# Mutating an antibody Fv against a helix-turn-helix protein

The starting design was an antibody Fv set against a largely helical, arginine-rich face of an HTH cro/C1-type domain-containing protein from Pseudomonadota. All structures and changes in binding were predicted, not measured.

Target: MNFILLDDTDVSQAYATYLRELRQRAKLSRAALAERSCVPAATIKKFELTGQISFRQLLLLWQTLDSLDRLYQLTQSNNARITTPSSIDEVLKDEF

Starting Fv, numbered sequentially along each chain: VH: QVQLVQSGAEVKKPGASVKVSCKGSGYTFADYWIHWVRQAPGQRLEWIGEIIPYNGNAYYNQKFKGRVTLTVDISASTAYMELSSLRSEDTAVYYCARPLGLPIQHGDFDVWGQGTLVTVSS VL: DVVMTQSPLSLPVTPGEPASISCRSSQSLLDDEGKTYLNWYLQKPGQSPQLLIYGVSDRASGVPDRFSGSGSGTDFTLKISRVEAEDVGVYYCMQSKNLPLTFGQGTKVEIK

Predicted starting complex, target first:
């Protein structure tokens, strides 16, 4: 497996593409998503075209179109391992 | 094979509440929004609201906000609509609907429940 | 709220003849991505509504090709090229661009 070097622009654009696809799957106009998420339609358009959005507004869009559980789980992977005091070396490389 | 099956007819007095259930089968329930629509006798179809099963967020037609509560039970693959402070003009058939399921298709309300008649009379 | 207005409200037809139903919205249903959020439903007597047409002109699965939809912006038309006895019922247009989702008054198609 090749190592892929990503920067913030790459990830921002990937999130914009992902959420745009979910919006289109849900058959929502940007106006309809704005009403549901409380993120202005112009902000949604800018995000979809440029990847630029505040983290809070990203979460508002995410929770409207998807579950926040996947984002939350990114912060939780080490807690189960940390409660096992004898085995820090057993922490998996969760970044695969 | 995709089905939405609703609870049976209800007769209620003015001022009471009613809770209609809508059980989905033949698909992954959490993946699809559930809409509620009603039709009073001789009247047009009227959208009540929608609920997103995987987060429980509901969006209401402002005409009904304050009297309608939409909920889901994912483990039971069931959506619920509760309407309170019933009046005679709330007599209608209440439908649940799932939009057309594939992301690449533009249709809405692809699958409908059979309808639940709610009669409000003294 | 987007107001959906249908005409005619009653449409008696002879089997084998064409039928045409108009729907007008108080706001454009076209977005800046070129998508239009207009659907048509048929409610046969004693039945739940069924989807006929979505996105102005796309037929839902199992819908005969005698049904066709057209229009743009605020003006839409459903056509039945040859009405059959099974086509009786109430036809509704519906918009999904904005909340609340709104339906037209319905057009009752019946055999005369």
């Amino acid at each position: 497996m090749n190592f892929i070097l990503l920067d913030d622009t790459d990830v921002s654009q990937a999130y914009a593409t992902y959420l745009r696809e979910l919006r289109q799957r849900a058959k929502l106009s940007r106006a309809a998503l704005a009403e549901r998420s409380c993120v202005p339609a112009a902000t949604i358009k800018k995000f979809e075209l440029t990847g630029q959005i505040s983290f809070r507004q990203l979460l508002l869009l995410w929770q409207t179109l998807d579950s926040l559980d996947r984002l939350y789980q990114l912060t939780q992977s080490n807690n189960a391992r940390i409660t096992t005091p004898s085995s820090i070396d057993e922490v998996l490389k969760d970044e695969f | 094979q995709v089905q939405l099956v609703q609870s049976g007819a209800e007769v209620k007095k003015p001022g009471a509440s009613v809770k209609v259930s809508c059980k989905g089968s033949g698909y992954t329930f959490a993946d699809y929004w559930i809409h509620w629509v009603r039709q009073a006798p001789g009247q047009r179809l009227e959208w009540i609201g929608e609920i997103i099963p995987y987060n429980g967020n509901a969006y209401y037609n402002q005409k009904f906000k304050g009297r309608v509560t939409l909920t889901v039970d994912i483990s039971a693959s069931t959506a619920y609509m509760e309407l309170s402070s019933l009046r005679s003009e709330d007599t209608a058939v209440y439908y649940c609907a799932r939009p057309l399921g594939l992301p690449i298709q533009h249709g809405d309300f692809d699958v409908w429940g059979q309808g639940t008649l709610v009669t409000v009379s003294s | 709220d987007v107001v959906m207005t249908q005409s005619p409200l009653s449409l008696p037809v002879t089997p084998g003849e064409p039928a045409s139903i108009s729907c007008r919205s108080s706001q454009s249903l076209l977005d800046d991505e070129g998508k239009t959020y207009l659907n048509w439903y048929l409610q046969k007597p004693g039945q739940s509504p069924q989807l006929l047409i979505y996105g102005v002109s796309d037929r839902a699965s199992g819908v005969p090709d005698r049904f066709s939809g057209s229009g743009s912006g605020t003006d839409f038309t459903l056509k039945i090229s040859r009405v059959e006895a099974e086509d009786v019922g109430v036809y509704y247009c519906m918009q999904s661009k904005n909340l609340p989702l709104t339906f037209g008054q319905g057009t009752k198609v019946e055999i005369k």

In CDR-L1, light Asp32 formed salt bridges with target Arg30 and Lys45, and light Glu33 with target Arg20, Arg23 and Arg30. Target Arg36 paired with heavy Glu50, surrounded by heavy Trp33, heavy Tyr59 and light Leu99. In CDR-H2, heavy Tyr54 and Asn55 hydrogen-bonded to the target backbone, while in CDR-H3 heavy Pro103 rested against target Arg25.

## Light Asp31Ser + Asp32Ser

This pair was predicted to weaken binding greatly. It removed two negative charges, one grazing target Ser29 and the other bridging target Arg30 and Lys45. Lost charge pairing is a plausible cause, although the mutant had no reliable pose to inspect.

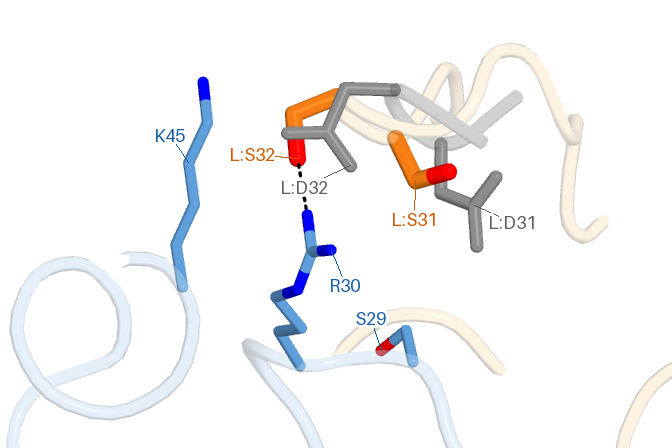
Light Asp31Ser + Asp32Ser near target Ser29, Arg30 and Lys45, with old side chains gray, new ones orange and target residues blue. Only one of the repeated predictions is pictured each time, with dashes for its possible hydrogen bonds; the text follows the consensus of the predictions, so the two can differ.

## Heavy Trp33Ser + light Lys35Glu + light Lys97Tyr

Computed binding stayed about level. Heavy Ser33 lost the tryptophan's packing on target Leu28 and Arg36, and light position 35 made no lasting contact either way. New packing, of light Tyr97 on target Ser29 and Ala31 and heavy His106 on target Arg36, may have compensated. The mutant was not kept.

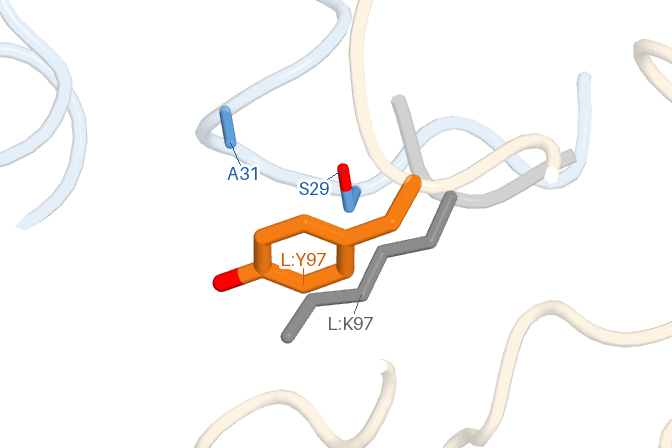
Light Lys97Tyr beside target Ser29 and Ala31.

## Heavy Gln105Ala + light Asn98Ser

This mutant was more likely to bind, by the model, and became the best design so far. Heavy Ala105 gave up a faint contact with target Lys27, while light Ser98 still brushed target Glu35 but no longer Ala31. These marginal contacts do not explain the gain.

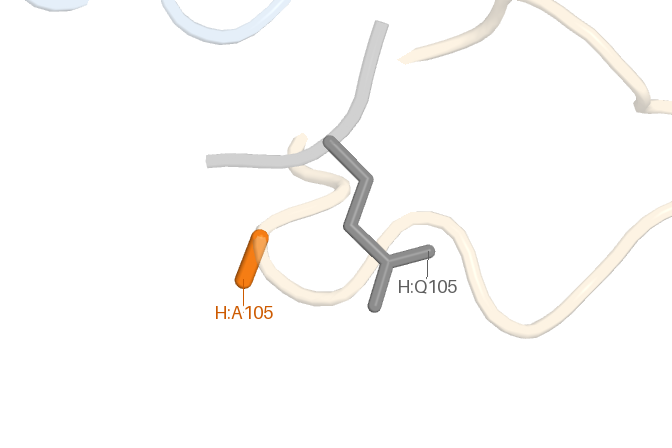
Heavy Gln105Ala, with the previous binder overlaid on the new pose.

## Heavy Trp33Asp + light Ser98Lys

Computed binding went down. Heavy Asp33 did not replace the indole's packing against target Leu28 and Arg36, and heavy Tyr54 stopped packing on target Leu65. Light Lys98, like the serine, only skimmed target Glu35. This time, apparently, nothing offset the lost packing.

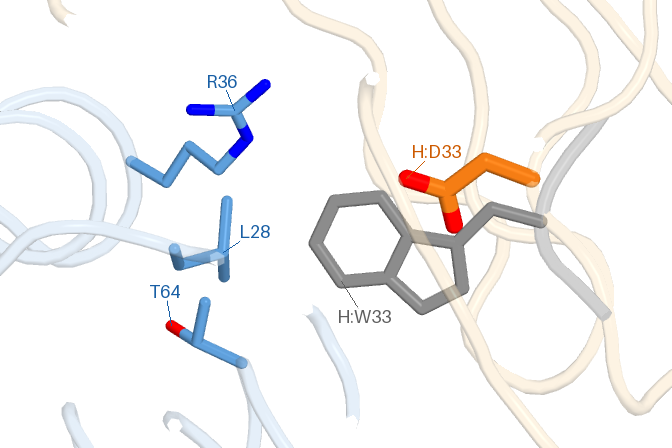
Heavy Trp33Asp with target Leu28, Arg36 and Thr64.

## Heavy Tyr54Lys + light Asp32Val + light Lys97Tyr

The triple mutant was far less likely to bind, by the model, and could not be placed with confidence. It removed both the ring lying on target Leu65 and Asp66 and the carboxylate facing target Arg30 and Lys45. Either seems a likelier cause than light Tyr97, which had been tolerated in another combination.

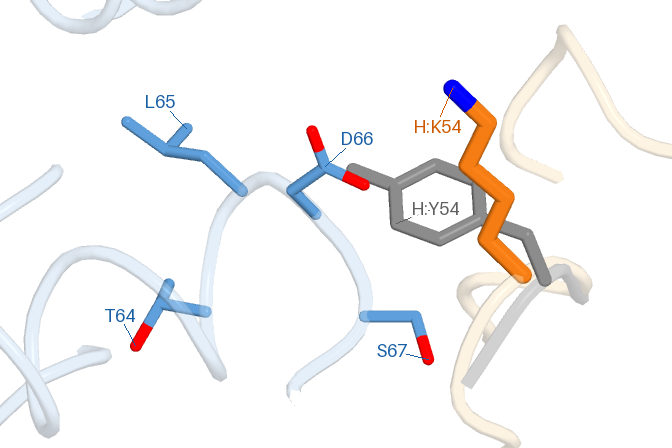
Heavy Tyr54Lys alongside target Thr64 to Ser67.

## Heavy Trp33Asp + light Glu33Phe

Computed binding fell steeply, and no dependable pose emerged. Phenylalanine cannot reproduce light Glu33's salt bridges to the target's arginine cluster or its hydrogen bond to target Gln24. That probably compounded the loss of the heavy-chain tryptophan.

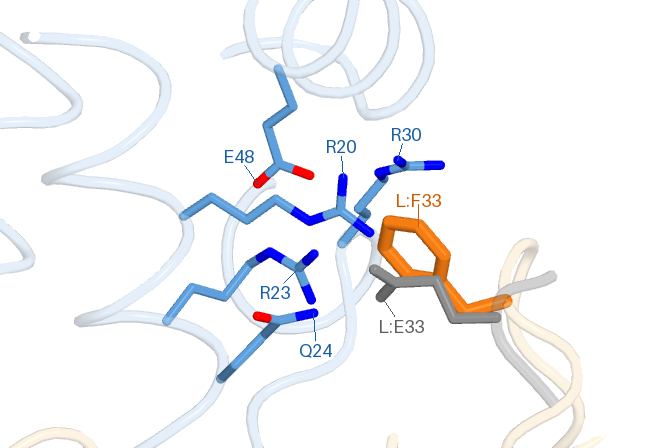
Light Glu33Phe among target Arg20, Arg23, Gln24, Arg30 and Glu48.

## Heavy Pro103Tyr

Predicted binding was essentially unchanged, and the proline stayed. A glancing contact with target Arg25 became an equally slight one with Ala26, while heavy Tyr54 lost its packing on target Leu65. The larger ring seemingly found little to hold.

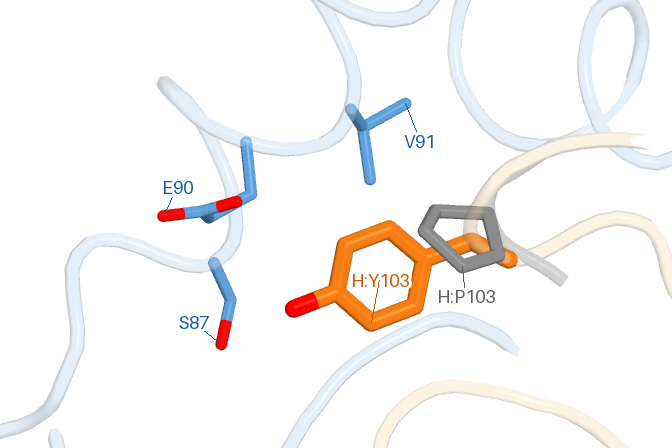
Heavy Pro103Tyr with target Ser87, Glu90 and Val91, the previous binder overlaid on the new pose.

## Light Asp32Ser

Alone, this mutation was predicted to weaken binding. Salt bridges to target Arg30 and Lys45 gave way to a hydrogen bond with Arg30, and new packing of heavy Ile104 on target Leu65 did not make up the difference. This basic patch appears to prefer a charge to a merely polar group.

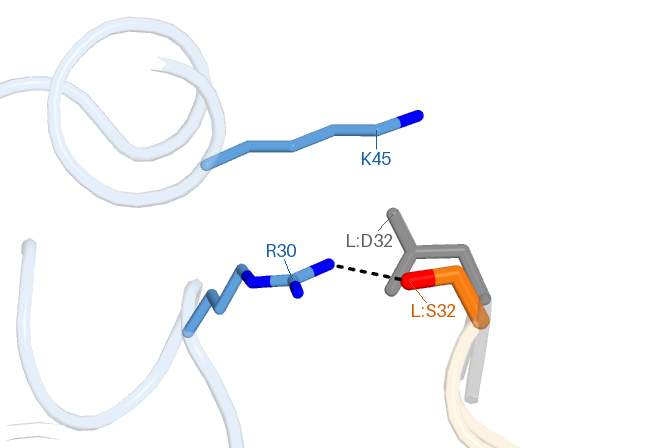
Light Asp32Ser beside target Arg30 and Lys45.

## Light Glu33Tyr + Leu99Tyr

Computed binding dropped sharply, leaving the pose uncertain. The target's arginine cluster lost its acidic partner, and a bulkier ring replaced the leucine lying against target Glu35 and Arg36. Either change could have been responsible.

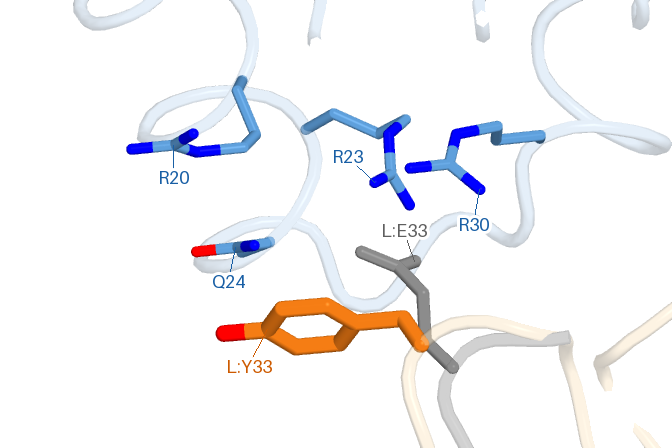
Light Glu33Tyr with target Arg20, Arg23, Gln24 and Arg30.

## Heavy Gly101Leu + light Tyr37Leu + light Leu99Trp

By the model, this mutant was much less likely to bind. Heavy Gly101 had made no stable contact, whereas light Tyr37 had lain along target Lys27 to Ser29 and hydrogen-bonded to the Ser29 backbone. Losing that tyrosine, or crowding target Glu35 and Arg36 with tryptophan, might explain the result, but there was no trustworthy pose to check.

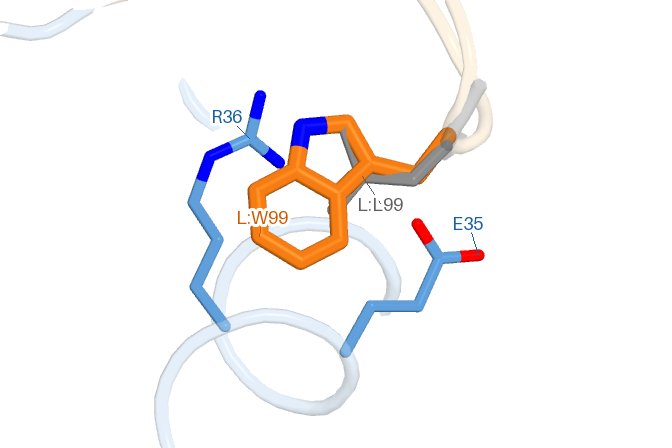
Light Leu99Trp near target Glu35 and Arg36.

## Heavy Trp33Tyr + Tyr59Glu

These mutations were predicted to weaken binding. Heavy Tyr33 only grazed target Arg36 and Thr64, and heavy Glu59 lay against Arg36, as its predecessor had, without forming a salt bridge. Heavy Tyr54 also let go of target Leu65. An extra acid was perhaps a poor exchange for aromatic surface around the arginine.

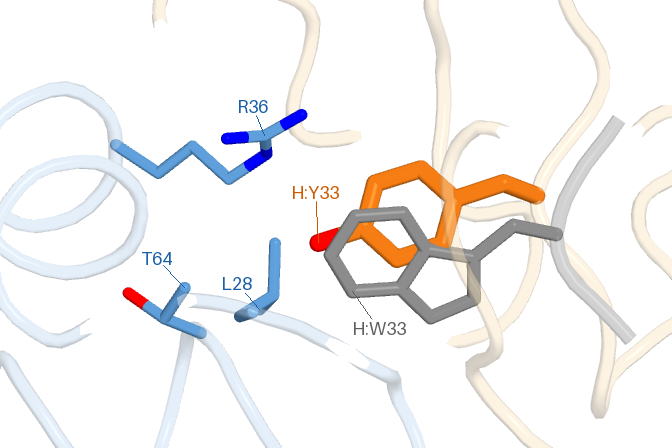
Heavy Trp33Tyr with target Leu28, Arg36 and Thor64.

## Heavy Ile104Gly

Computed binding went up, and the glycine was carried forward. The isoleucine had scarcely reached target Arg25, and glycine made no persistent contact itself. However, heavy Pro103, Ala105 and Tyr54 gained packing on target Leu22, Ala26 and Thr64, respectively, although light Lys97 lost its backbone hydrogen bond to target Ser29. Glycine's small size and backbone freedom may have let CDR-H3 settle closer.

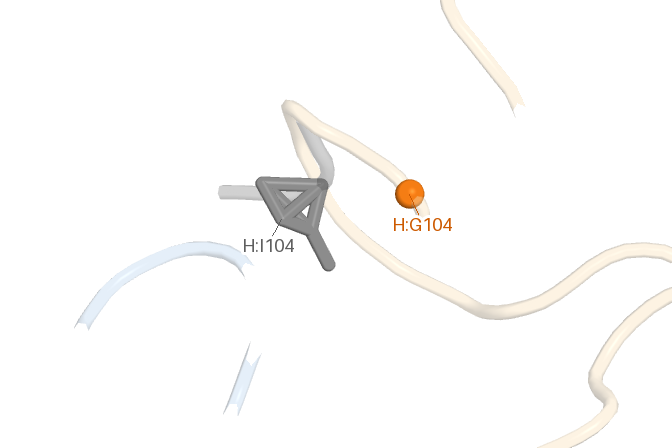
Heavy Ile104Gly, with the previous binder superposed on the new pose.

## Light Asp31Tyr + Leu99Tyr

The two tyrosines were predicted to weaken binding severely, and gave no credible pose. Light Asp31 had by now rested on target Ser29, and light Leu99 on target Glu35 and Arg36. These sites may lack room for rings, though neither mutation was tested alone.

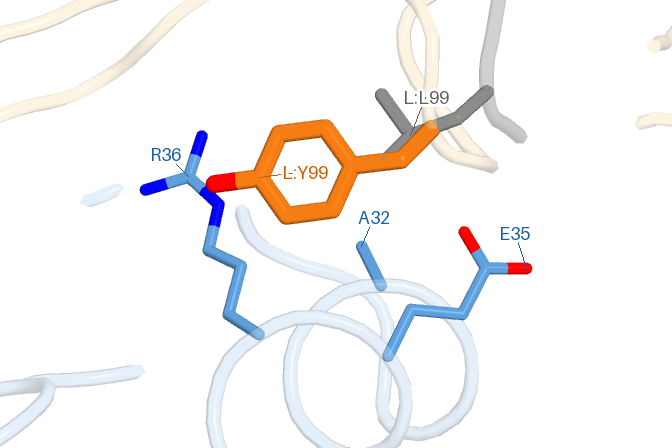
Light Leu99Tyr beside target Ala32, Glu35 and Arg36.

## Heavy Ile52His + heavy Tyr54Met + light Glu33Gln

Computed binding went far down, and the pose shifted. Heavy position 52 traded target Thr64 for Leu65, while heavy Met54 lost the tyrosine's packing and hydrogen bonds in that region and merely brushed target Arg25. Light Gln33, similar in size to glutamate but neutral, made only faint contact with target Arg30 and Lys45. New hydrogen bonds from heavy Asn55 and Asn57 apparently could not offset the disruption of both patches.

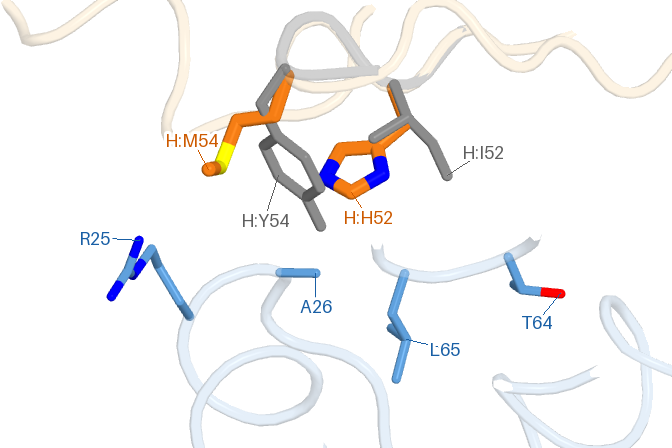
Heavy Ile52His + Tyr54Met with target Arg25, Ala26, Thr64 and Leu65, the previous binder overlaid on the new pose.

## Heavy Leu102Lys + His106Ala

This pair was predicted to strengthen binding and was kept. Heavy Lys102, like the leucine, hardly touched target Arg25. Heavy His106 had leaned on target Leu28 and hydrogen-bonded to Arg36; the alanine instead packed against target Lys27 and made a main-chain hydrogen bond with the Ala26 backbone. A closer backbone fit is a plausible reason, though the lysine may also have contributed.

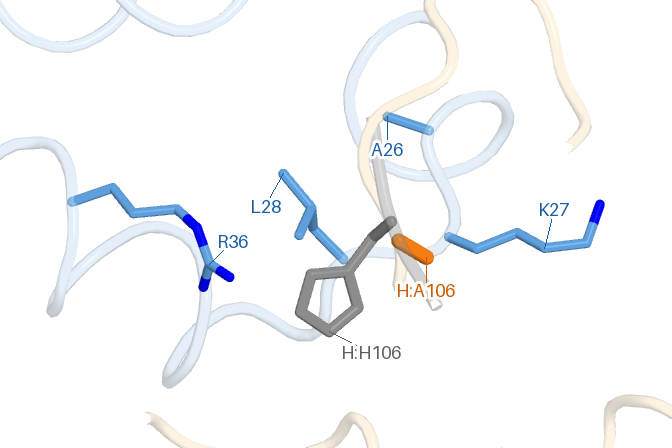
Heavy His106Ala with target Ala26, Lys27, Leu28 and Arg36.

## Heavy Ile52Asn + heavy Pro103Tyr + light Lys97Met

Computed binding rose, and all three mutations were retained. Heavy Asn52 replaced packing on target Thr64 with a hydrogen bond to its backbone. Heavy Asn55 gained bonds to the target backbone at Thr64 and Asp66, as heavy Tyr54 released Thr64. Heavy Tyr103 lay on target Arg25, where the proline had met Leu22 and Ala26, and light Met97 stayed as peripheral as the lysine. The asparagine network may have helped, but the contributions cannot be separated.

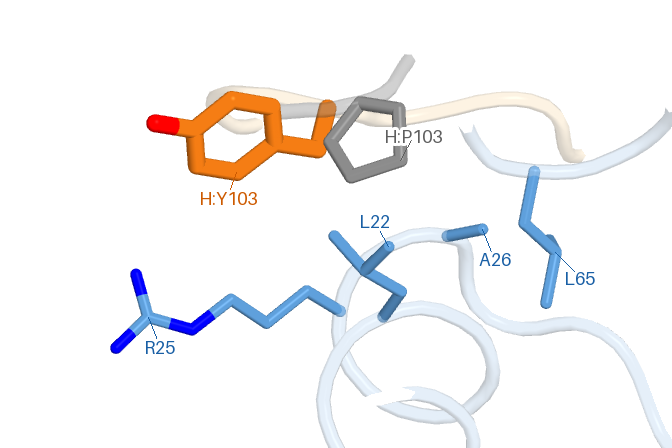
Heavy Pro103Tyr among target Leu22, Arg25, Ala26 and Leu65.

## What the target wants from a binder

That last mutant was the best overall, and by the model far more likely to bind than the start. It carried heavy Ile52Asn + Leu102Lys + Pro103Tyr + Ile104Gly + Gln105Ala + His106Ala and light Lys97Met + Asn98Ser.

Final Fv: VH: QVQLVQSGAEVKKPGASVKVSCKGSGYTFADYWIHWVRQAPGQRLEWIGEINPYNGNAYYNQKFKGRVTLTVDISASTAYMELSSLRSEDTAVYYCARPLGKYGAAGDFDVWGQGTLVTVSS VL: DVVMTQSPLSLPVTPGEPASISCRSSQSLLDDEGKTYLNWYLQKPGQSPQLLIYGVSDRASGVPDRFSGSGSGTDFTLKISRVEAEDVGVYYCMQSMSLPLTFGQGTKVEIK

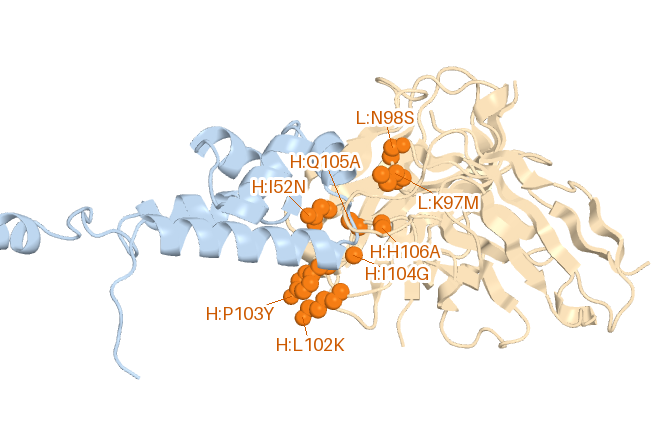
The final complex, target pale blue and binder pale orange, with side chains that differ from the start as orange spheres.

The predictions favor acids at light positions 32 and 33, facing target Arg20, Arg23 and Arg30. Around target Arg36, they favor keeping heavy Glu50 flanked by aromatic heavy Trp33 and Tyr59 and aliphatic light Leu99, although the tryptophan was dispensable in one combination. Small residues at heavy 104 to 106 suit a close approach to target Ala26. Asparagines at heavy 52, 55 and 57 suit the target backbone between Gln63 and Asp66, with heavy Tyr54 packed alongside.

They argue against neutralizing the CDR-L1 acids. Less certainly, because these changes came only in combinations, they also disfavor aromatic rings at light 99 and replacement of heavy Tyr54 or light Tyr37.